The binder, a nanobody, covered a surface of the gammaproteobacterial DUF2188 domain-containing protein made up of exposed strands, one face of a helix and a neighboring loop. All structures and outcomes here were computed rather than measured, and real binding may differ.

Target sequence: MRFICEIGSDEHLVEADTFEAAAEAAARAHADVRGEAGGSYTVKVSEANEADFPLVSGEDYQVRLGD

Starting binder sequence: EVQLVESGGGLVQAGGSLRLFCAASGFTSRDYSMAWLRQAPGKRREWVADISSGGMADYADSVKDRFTISRDNAKNTVSLQMNSLKPEDTAIYFCARREYIPDPGYGGVVRLSTYWGQGTQVTVSS

Here is the predicted structure of the unmutated complex.
């Protein structure tokens, strides 16, 4: 299942089994690109349509990455 | 240079119709999935409709049966026919194309970028 994950102004396309797993993967990728060791991230997760746009308004997930 | 230019917006009374146009340049729009999104005052941008490179259309539930997305290959344009307009359709409408930015060191997650136009205002009065 593909998801659109928004963290701040960044968007990620994530293939995952659940909304929560998608949020965690997006937060890790976002932190890695920015050089952040960890922290708390608010990730808006939506299911993606066939054109990789969000189908509906997403739901916010809080993700805490370890230091 | 990739450019998307929206037009056709305006003021219309509830129950009325408008047709929006998206003129694409710098690429052949037929080769891409193209979308319309909208942003109402104080709200996040939301997806409205898209059309695949193969011509398959899809719509948000809130506009289904009232809006029609179509493609004109000769003019390199995408359009959105909007019928039975309601005040809640009031928004700035954007034409969009997705671009994928793969992160070479991180599989399973792809960063997205989106080419947007400047938008066209649609206002539906009651």
């Amino acid at each position: 299942m593909r998801f659109i994950c928004e963290i701040g102004s960044d968007e990620h396309l994530v293939e995952a089994d659940t909304f929560e797993a998608a949020a965690e993967a997006a937060a890790r990728a976002h932190a890695d690109v920015r050089g952040e060791a960890g922290g708390s991230y608010t990730v808006k997760v939506s299911e993606a349509n066939e054109a990789d746009f969000p189908l509906v308004s997403g739901e916010d997930y809080q993700v805490r990455l370890g230091d | 240079e990739v450019q998307l230019v929206e037009s056709g917006g305006g003021l219309v009374q509830a129950g009325g119709s408008l047709r929006l146009f998206c003129a694409a340049s710098g690429f052949t729009s037929r080769d891409y999935s193209m979308a319309w999104l909208r942003q109402a005052p104080g709200k996040r941008r939301e997806w409205v409709a898209d059309i695949s490179s193969g011509g398959m259309a899809d719509y948000a539930d809130s506009v289904k049966d009232r809006f029609t997305i179509s493609r004109d290959n000769a003019k390199n344009t995408v359009s959105l026919q909007m019928n039975s307009l309601k005040p809640e359709d009031t928004a700035i409408y954007f034409c969009a194309r997705r671009e994928y930015i793969p992160d070479p060191g991180y599989g399973g997650v792809v960063r997205l970028s989106t080419y947007w136009g400047q938008g066209t205002q649609v206002t539906v009065s009651s």

Residues were numbered sequentially along each chain, not by an antibody scheme. Each trial compared swaps in the binder against the reference, the best design up to that point, beginning with the starting sequence.

Trial 1 combined p.Ala35Val and p.Arg98Asn. Both original residues lay against target Phe53, and Arg98, in CDR3, also formed a salt bridge with target Glu11 and a hydrogen bond to the backbone of target Asp52. The swaps were predicted to disfavor binding. No reliable complex emerged, perhaps because asparagine lacks arginine's reach and charge.

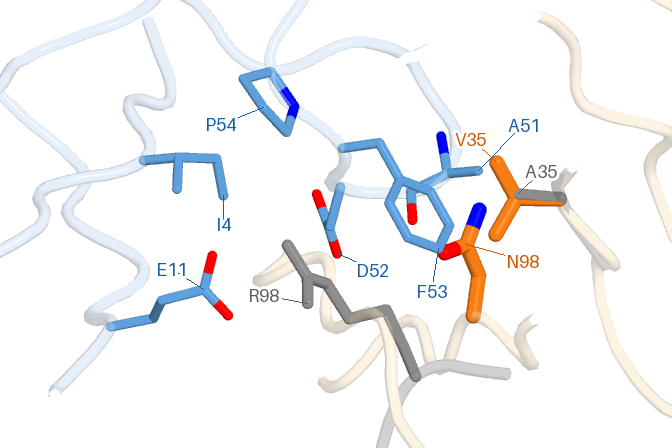
Swaps p.Arg98Asn and p.Ala35Val overlaid on the reference pose, with old side chains gray, new ones orange and target residues, including Glu11 and Phe53, blue. Only one of the repeated predictions is pictured each time, with dashes for its possible hydrogen bonds; a bond that most other predictions lack is treated as absent in the text.

Trial 2 paired p.Asp103Met with p.Leu112His in CDR3. Asp103 had no consistent contact, whereas Leu112 bonded backbone to backbone with target Glu11 and rested on Glu11, His12 and Leu13 of that strand. The variant was expected to bind less readily. Its placement was uncertain; polar histidine may have suited the strand less than leucine.

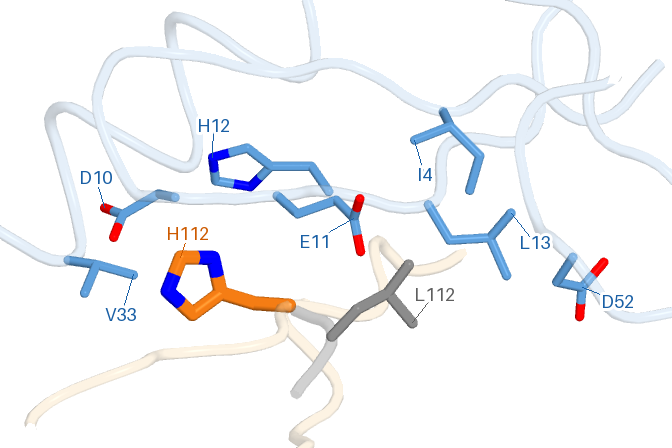
Swap p.Leu112His beside target Glu11, His12 and Leu13.

Trial 3 introduced p.Tyr100Leu and p.Asp103Asn. Tyr100 had hydrogen-bonded to target Asp52, while Asp103 lacked a partner. Predicted affinity fell. The new contacts were unresolved, but a leucine side chain could not have supplied that bond.

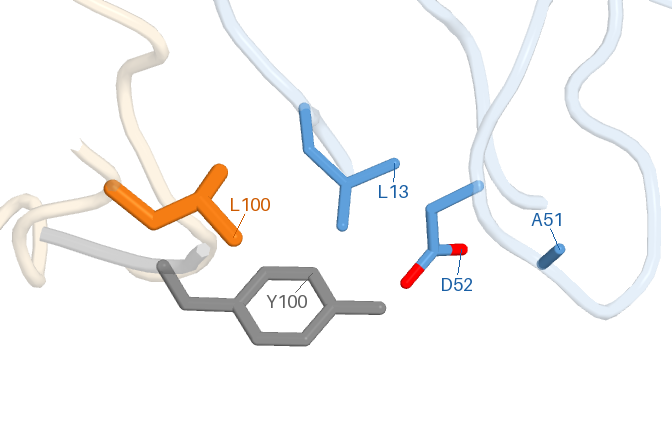
Swap p.Tyr100Leu near target Leu13 and Asp52.

In trial 4, p.Arg98Val replaced the partner of target Glu11, and p.Val110Tyr replaced a residue whose backbone paired with target Leu13. Together they disfavored binding in the model. The binder had no clear position, plausibly for want of the salt bridge.

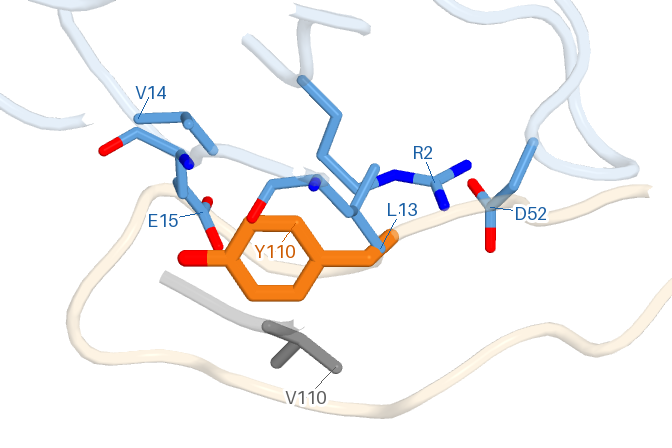
Swap p.Val110Tyr overlaid on the reference pose near target Leu13 and Glu15.

Trial 5 altered the same partners of target Glu11 and Leu13 with p.Arg98Phe and p.Val110Ala. The binder was predicted to engage less readily. Its contacts were uncertain, although phenylalanine offered no charge and alanine little packing surface.

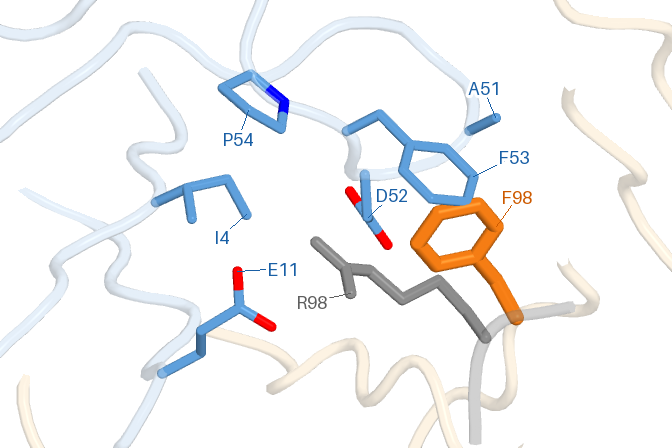
Swap p.Arg98Phe overlaid on the reference pose near target Glu11 and Phe53.

Trial 6 placed p.Arg98Trp and p.Val110Thr at those salt-bridging and strand-pairing positions. Computed affinity dropped. No dependable arrangement was found; a larger ring may have been no substitute for arginine's polar contacts.

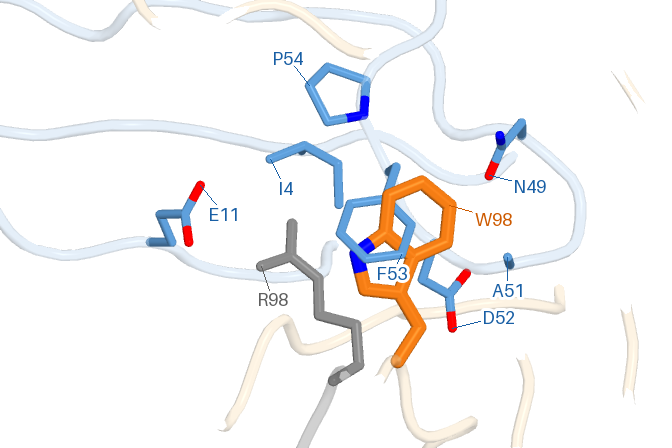
Swap p.Arg98Trp overlaid on the reference pose near target Glu11, Asp52 and Phe53.

Trial 7 joined p.Ser33Ala, at a CDR1 residue that grazed target Ala51, with p.Arg98Ser, at the bridge to target Glu11. The pair was expected to disfavor binding. The geometry was unresolved, and losing either the hydroxyl at 33 or the charge at 98 could have contributed.

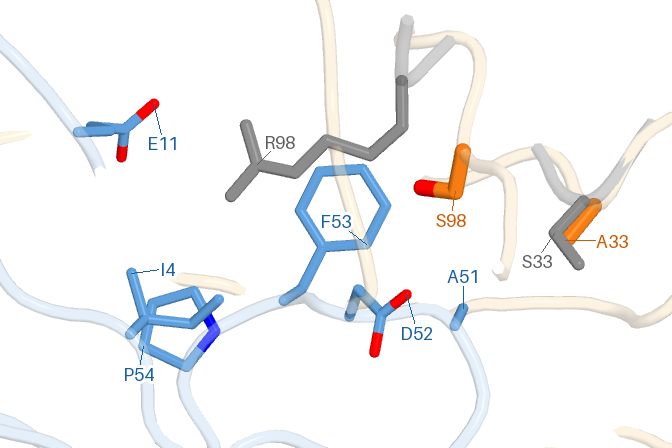
Swaps p.Arg98Ser and p.Ser33Ala overlaid on the reference pose near target Glu11 and Ala51.

Trial 8 tested p.Asp103Ile and p.Val110Trp. Asp103 had no lasting contact, and Val110 had only its backbone bond to target Leu13. The variant was predicted to bind more readily and became the reference. Trp110 kept that bond and lay across target Leu13 and Glu15, while Ile103 brushed target His12, Ala29 and Val33. Binder Tyr100 gained contact with target Leu13, and binder Val109 lost contact with target Ala29. Broader nonpolar coverage probably helped, though neither swap was tested alone.

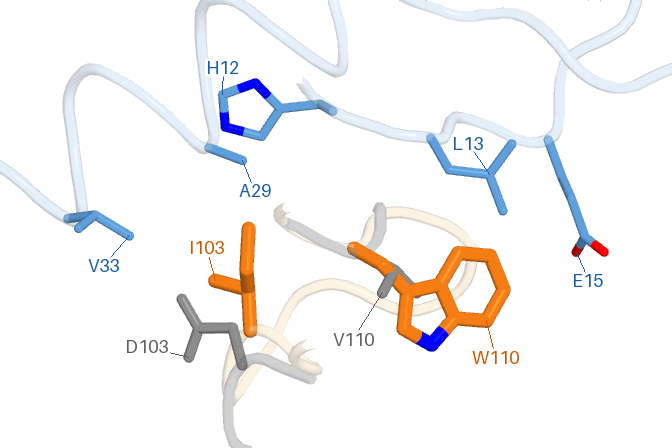
Swaps p.Val110Trp and p.Asp103Ile among target His12, Leu13, Glu15, Ala29 and Val33.

Trial 9 combined p.Tyr106Arg and p.Val109Ile. Tyr106 had rested on Arg28, Ala29 and Asp32 of the target helix, hydrogen-bonding to the last, and Val109 on target His12 and Val14. Predicted affinity fell sharply. The complex was poorly defined; repulsion from target Arg28 or crowding at the strand may have been responsible.

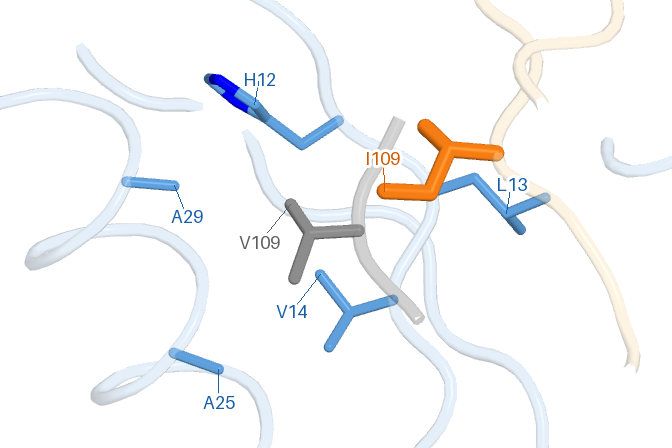
Swap p.Val109Ile overlaid on the reference pose near target His12 and Val14.

Trial 10 made p.Val109Trp and p.Trp110Arg, at neighbors that together covered target His12 through Glu15. These swaps strongly disfavored modelled binding. No trustworthy contacts emerged, but tryptophan may have been too large at 109 and its ring missed at 110.

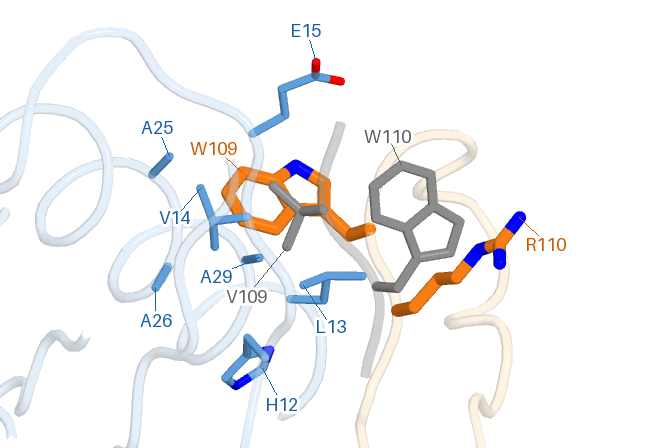
Swaps p.Val109Trp and p.Trp110Arg along target His12 through Glu15.

Trial 11 applied p.Ile103Trp, at a light contact with target His12 and the helix, and p.Leu112Arg, against target Glu11 through Leu13. The binder was expected to engage far less readily. Its position was uncertain, possibly because the larger side chains did not fit.

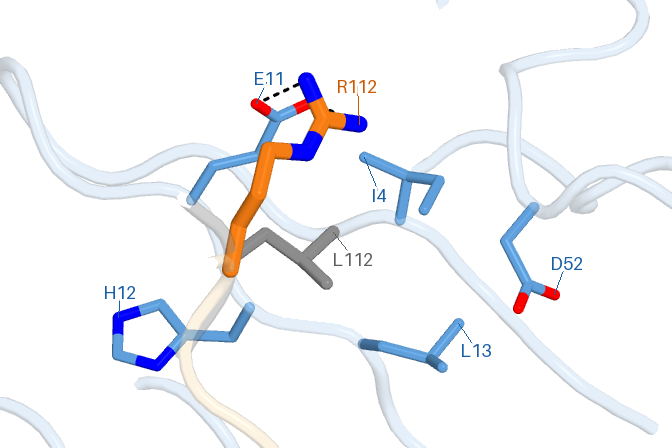
Swap p.Leu112Arg near target Ile4, Glu11 and Leu13.

In trial 12, p.Arg98Tyr changed the partner of target Glu11, and p.Trp110Glu changed the ring over target Leu13 and Glu15. Computed affinity declined steeply. Without a reliable structure, one inference was that a lost salt bridge had been compounded by repulsion from target Glu15.

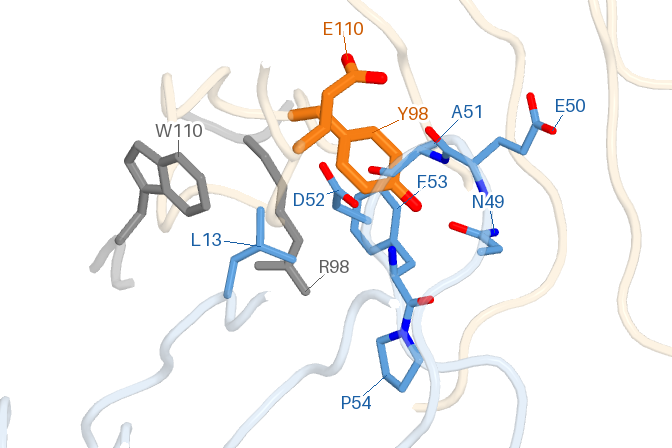
Swaps p.Arg98Tyr and p.Trp110Glu overlaid on the reference pose near target Leu13, Asp52 and Phe53.

Trial 13 paired p.Arg98Phe, again opposite target Glu11, with p.Val109Phe, against target His12 and Val14. The combination was predicted to disfavor binding strongly. The interface was unresolved; lost charge at 98 and excess bulk at 109 were both plausible causes.

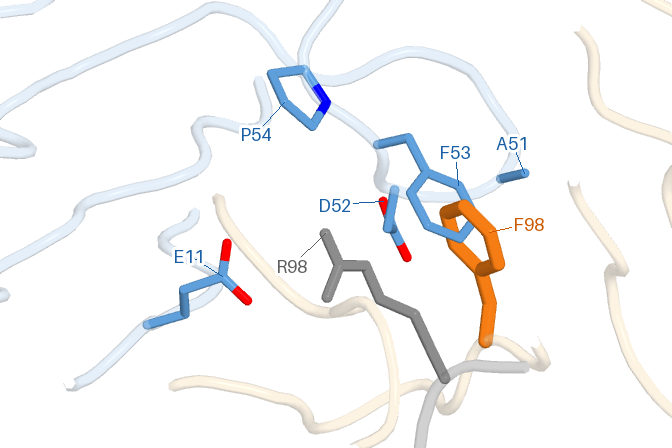
Swap p.Arg98Phe overlaid on the reference pose near target Glu11, Asp52 and Phe53.

Trial 14 introduced p.Gly108Ala and p.Leu112Gly, at residues whose backbones paired with target Glu15 and Glu11, respectively. The modelled binder engaged far less readily. It could not be placed reliably. Glycine at 112 may have sacrificed packing and loosened the strand, while position 108 may have had little room for a side chain.

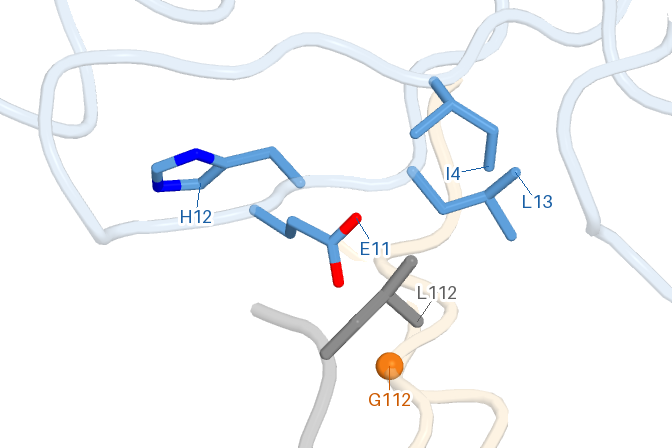
Swap p.Leu112Gly overlaid on the reference pose near target Glu11, His12 and Leu13.

Trial 15 changed CDR2 with p.Ser53Val and p.Met56Ile, where neither original residue consistently touched the target. Predicted affinity rose, and both swaps entered the reference. Binder Val53 still had no steady partner, and Ile56 only grazed target Glu50, so the contacts did little to explain the gain.

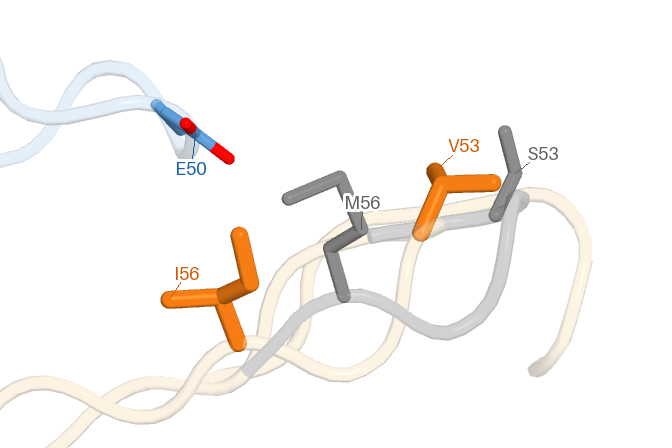
Swaps p.Met56Ile and p.Ser53Val with target Glu50.

Trial 16 combined the reversion p.Val53Ser, at a position without steady contact, with p.Tyr100Arg. Tyr100 had lain against target Leu13 and Asp52 and hydrogen-bonded to the latter. The swaps were predicted to favor binding strongly and were carried forward. Arg100 stayed against target Leu13 and formed a salt bridge with target Asp52, despite the like charge of target Arg2 nearby. Binder Ser33 gained a hydrogen bond to the backbone of target Ala51, and binder Leu112 reached target Ile4. Because Ser53 remained without a partner, the salt bridge was the likelier explanation, although the swaps were not separated.

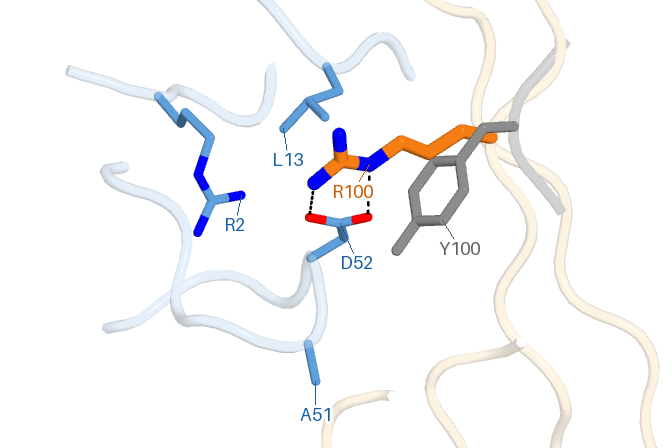
Swap p.Tyr100Arg among target Arg2, Leu13 and Asp52.

Trial 17 tested p.Gly108Asp and p.Leu112Thr. Gly108 had paired with the backbone of target Glu15, and Leu112 with that of target Glu11 while also covering target Ile4, His12 and Leu13. The variant was expected to bind far less readily. Both backbone bonds survived, but Asp108 sat near the like charge of target Glu15. Thr112 added a hydrogen bond to the backbone of target Glu11 yet packed only against target Leu13. Binder Ser33 lost its bond to target Ala51, and binder Ser52 its contacts with target Glu50 and Ala51. Repulsion and reduced packing probably outweighed the added bond.

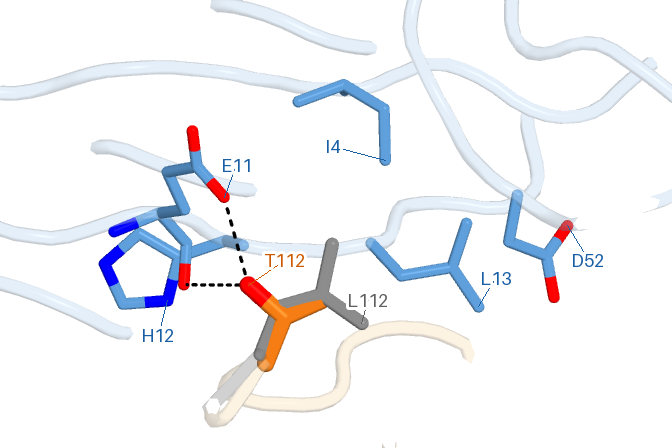
Swap p.Leu112Thr near target Ile4, Glu11, His12 and Leu13.

The best design overall came from trial 16 and was predicted to bind far better than the start. It carried p.Met56Ile, p.Tyr100Arg, p.Asp103Ile and p.Val110Trp, and its interface was modelled with confidence.

Final binder sequence: EVQLVESGGGLVQAGGSLRLFCAASGFTSRDYSMAWLRQAPGKRREWVADISSGGIADYADSVKDRFTISRDNAKNTVSLQMNSLKPEDTAIYFCARRERIPIPGYGGVWRLSTYWGQGTQVTVSS

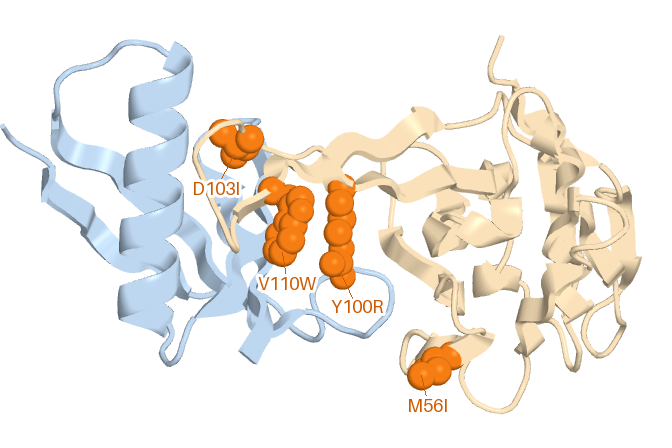
The whole final complex, with the target pale blue, the binder pale orange and side chains differing from the start as orange spheres.

Overall, the predictions favored a binder whose CDR3 paired with the target strand from Glu11 to Glu15 through the backbones of positions 108, 110 and 112. The preferred binder residues there were glycine at 108, a compact valine at 109, a broad tryptophan at 110 and a nonpolar leucine at 112. Binder arginines at 98, 100 and 111 met the target's acidic Glu11, Asp52 and Asp10, respectively, and Tyr106 covered the target helix. At the target loop, binder Ala35 and Trp47 supplied nonpolar contact for target Phe53, while binder Ser33, Asp50 and Asp58 supplied hydrogen bonds to target Ala51 or Asn49.

The predictions disfavored variants that gave up binder Arg98, Tyr106 or Leu112, enlarged Val109, or placed an acid near target Glu15. Because every trial carried two swaps, these preferences remained inferences about individual positions.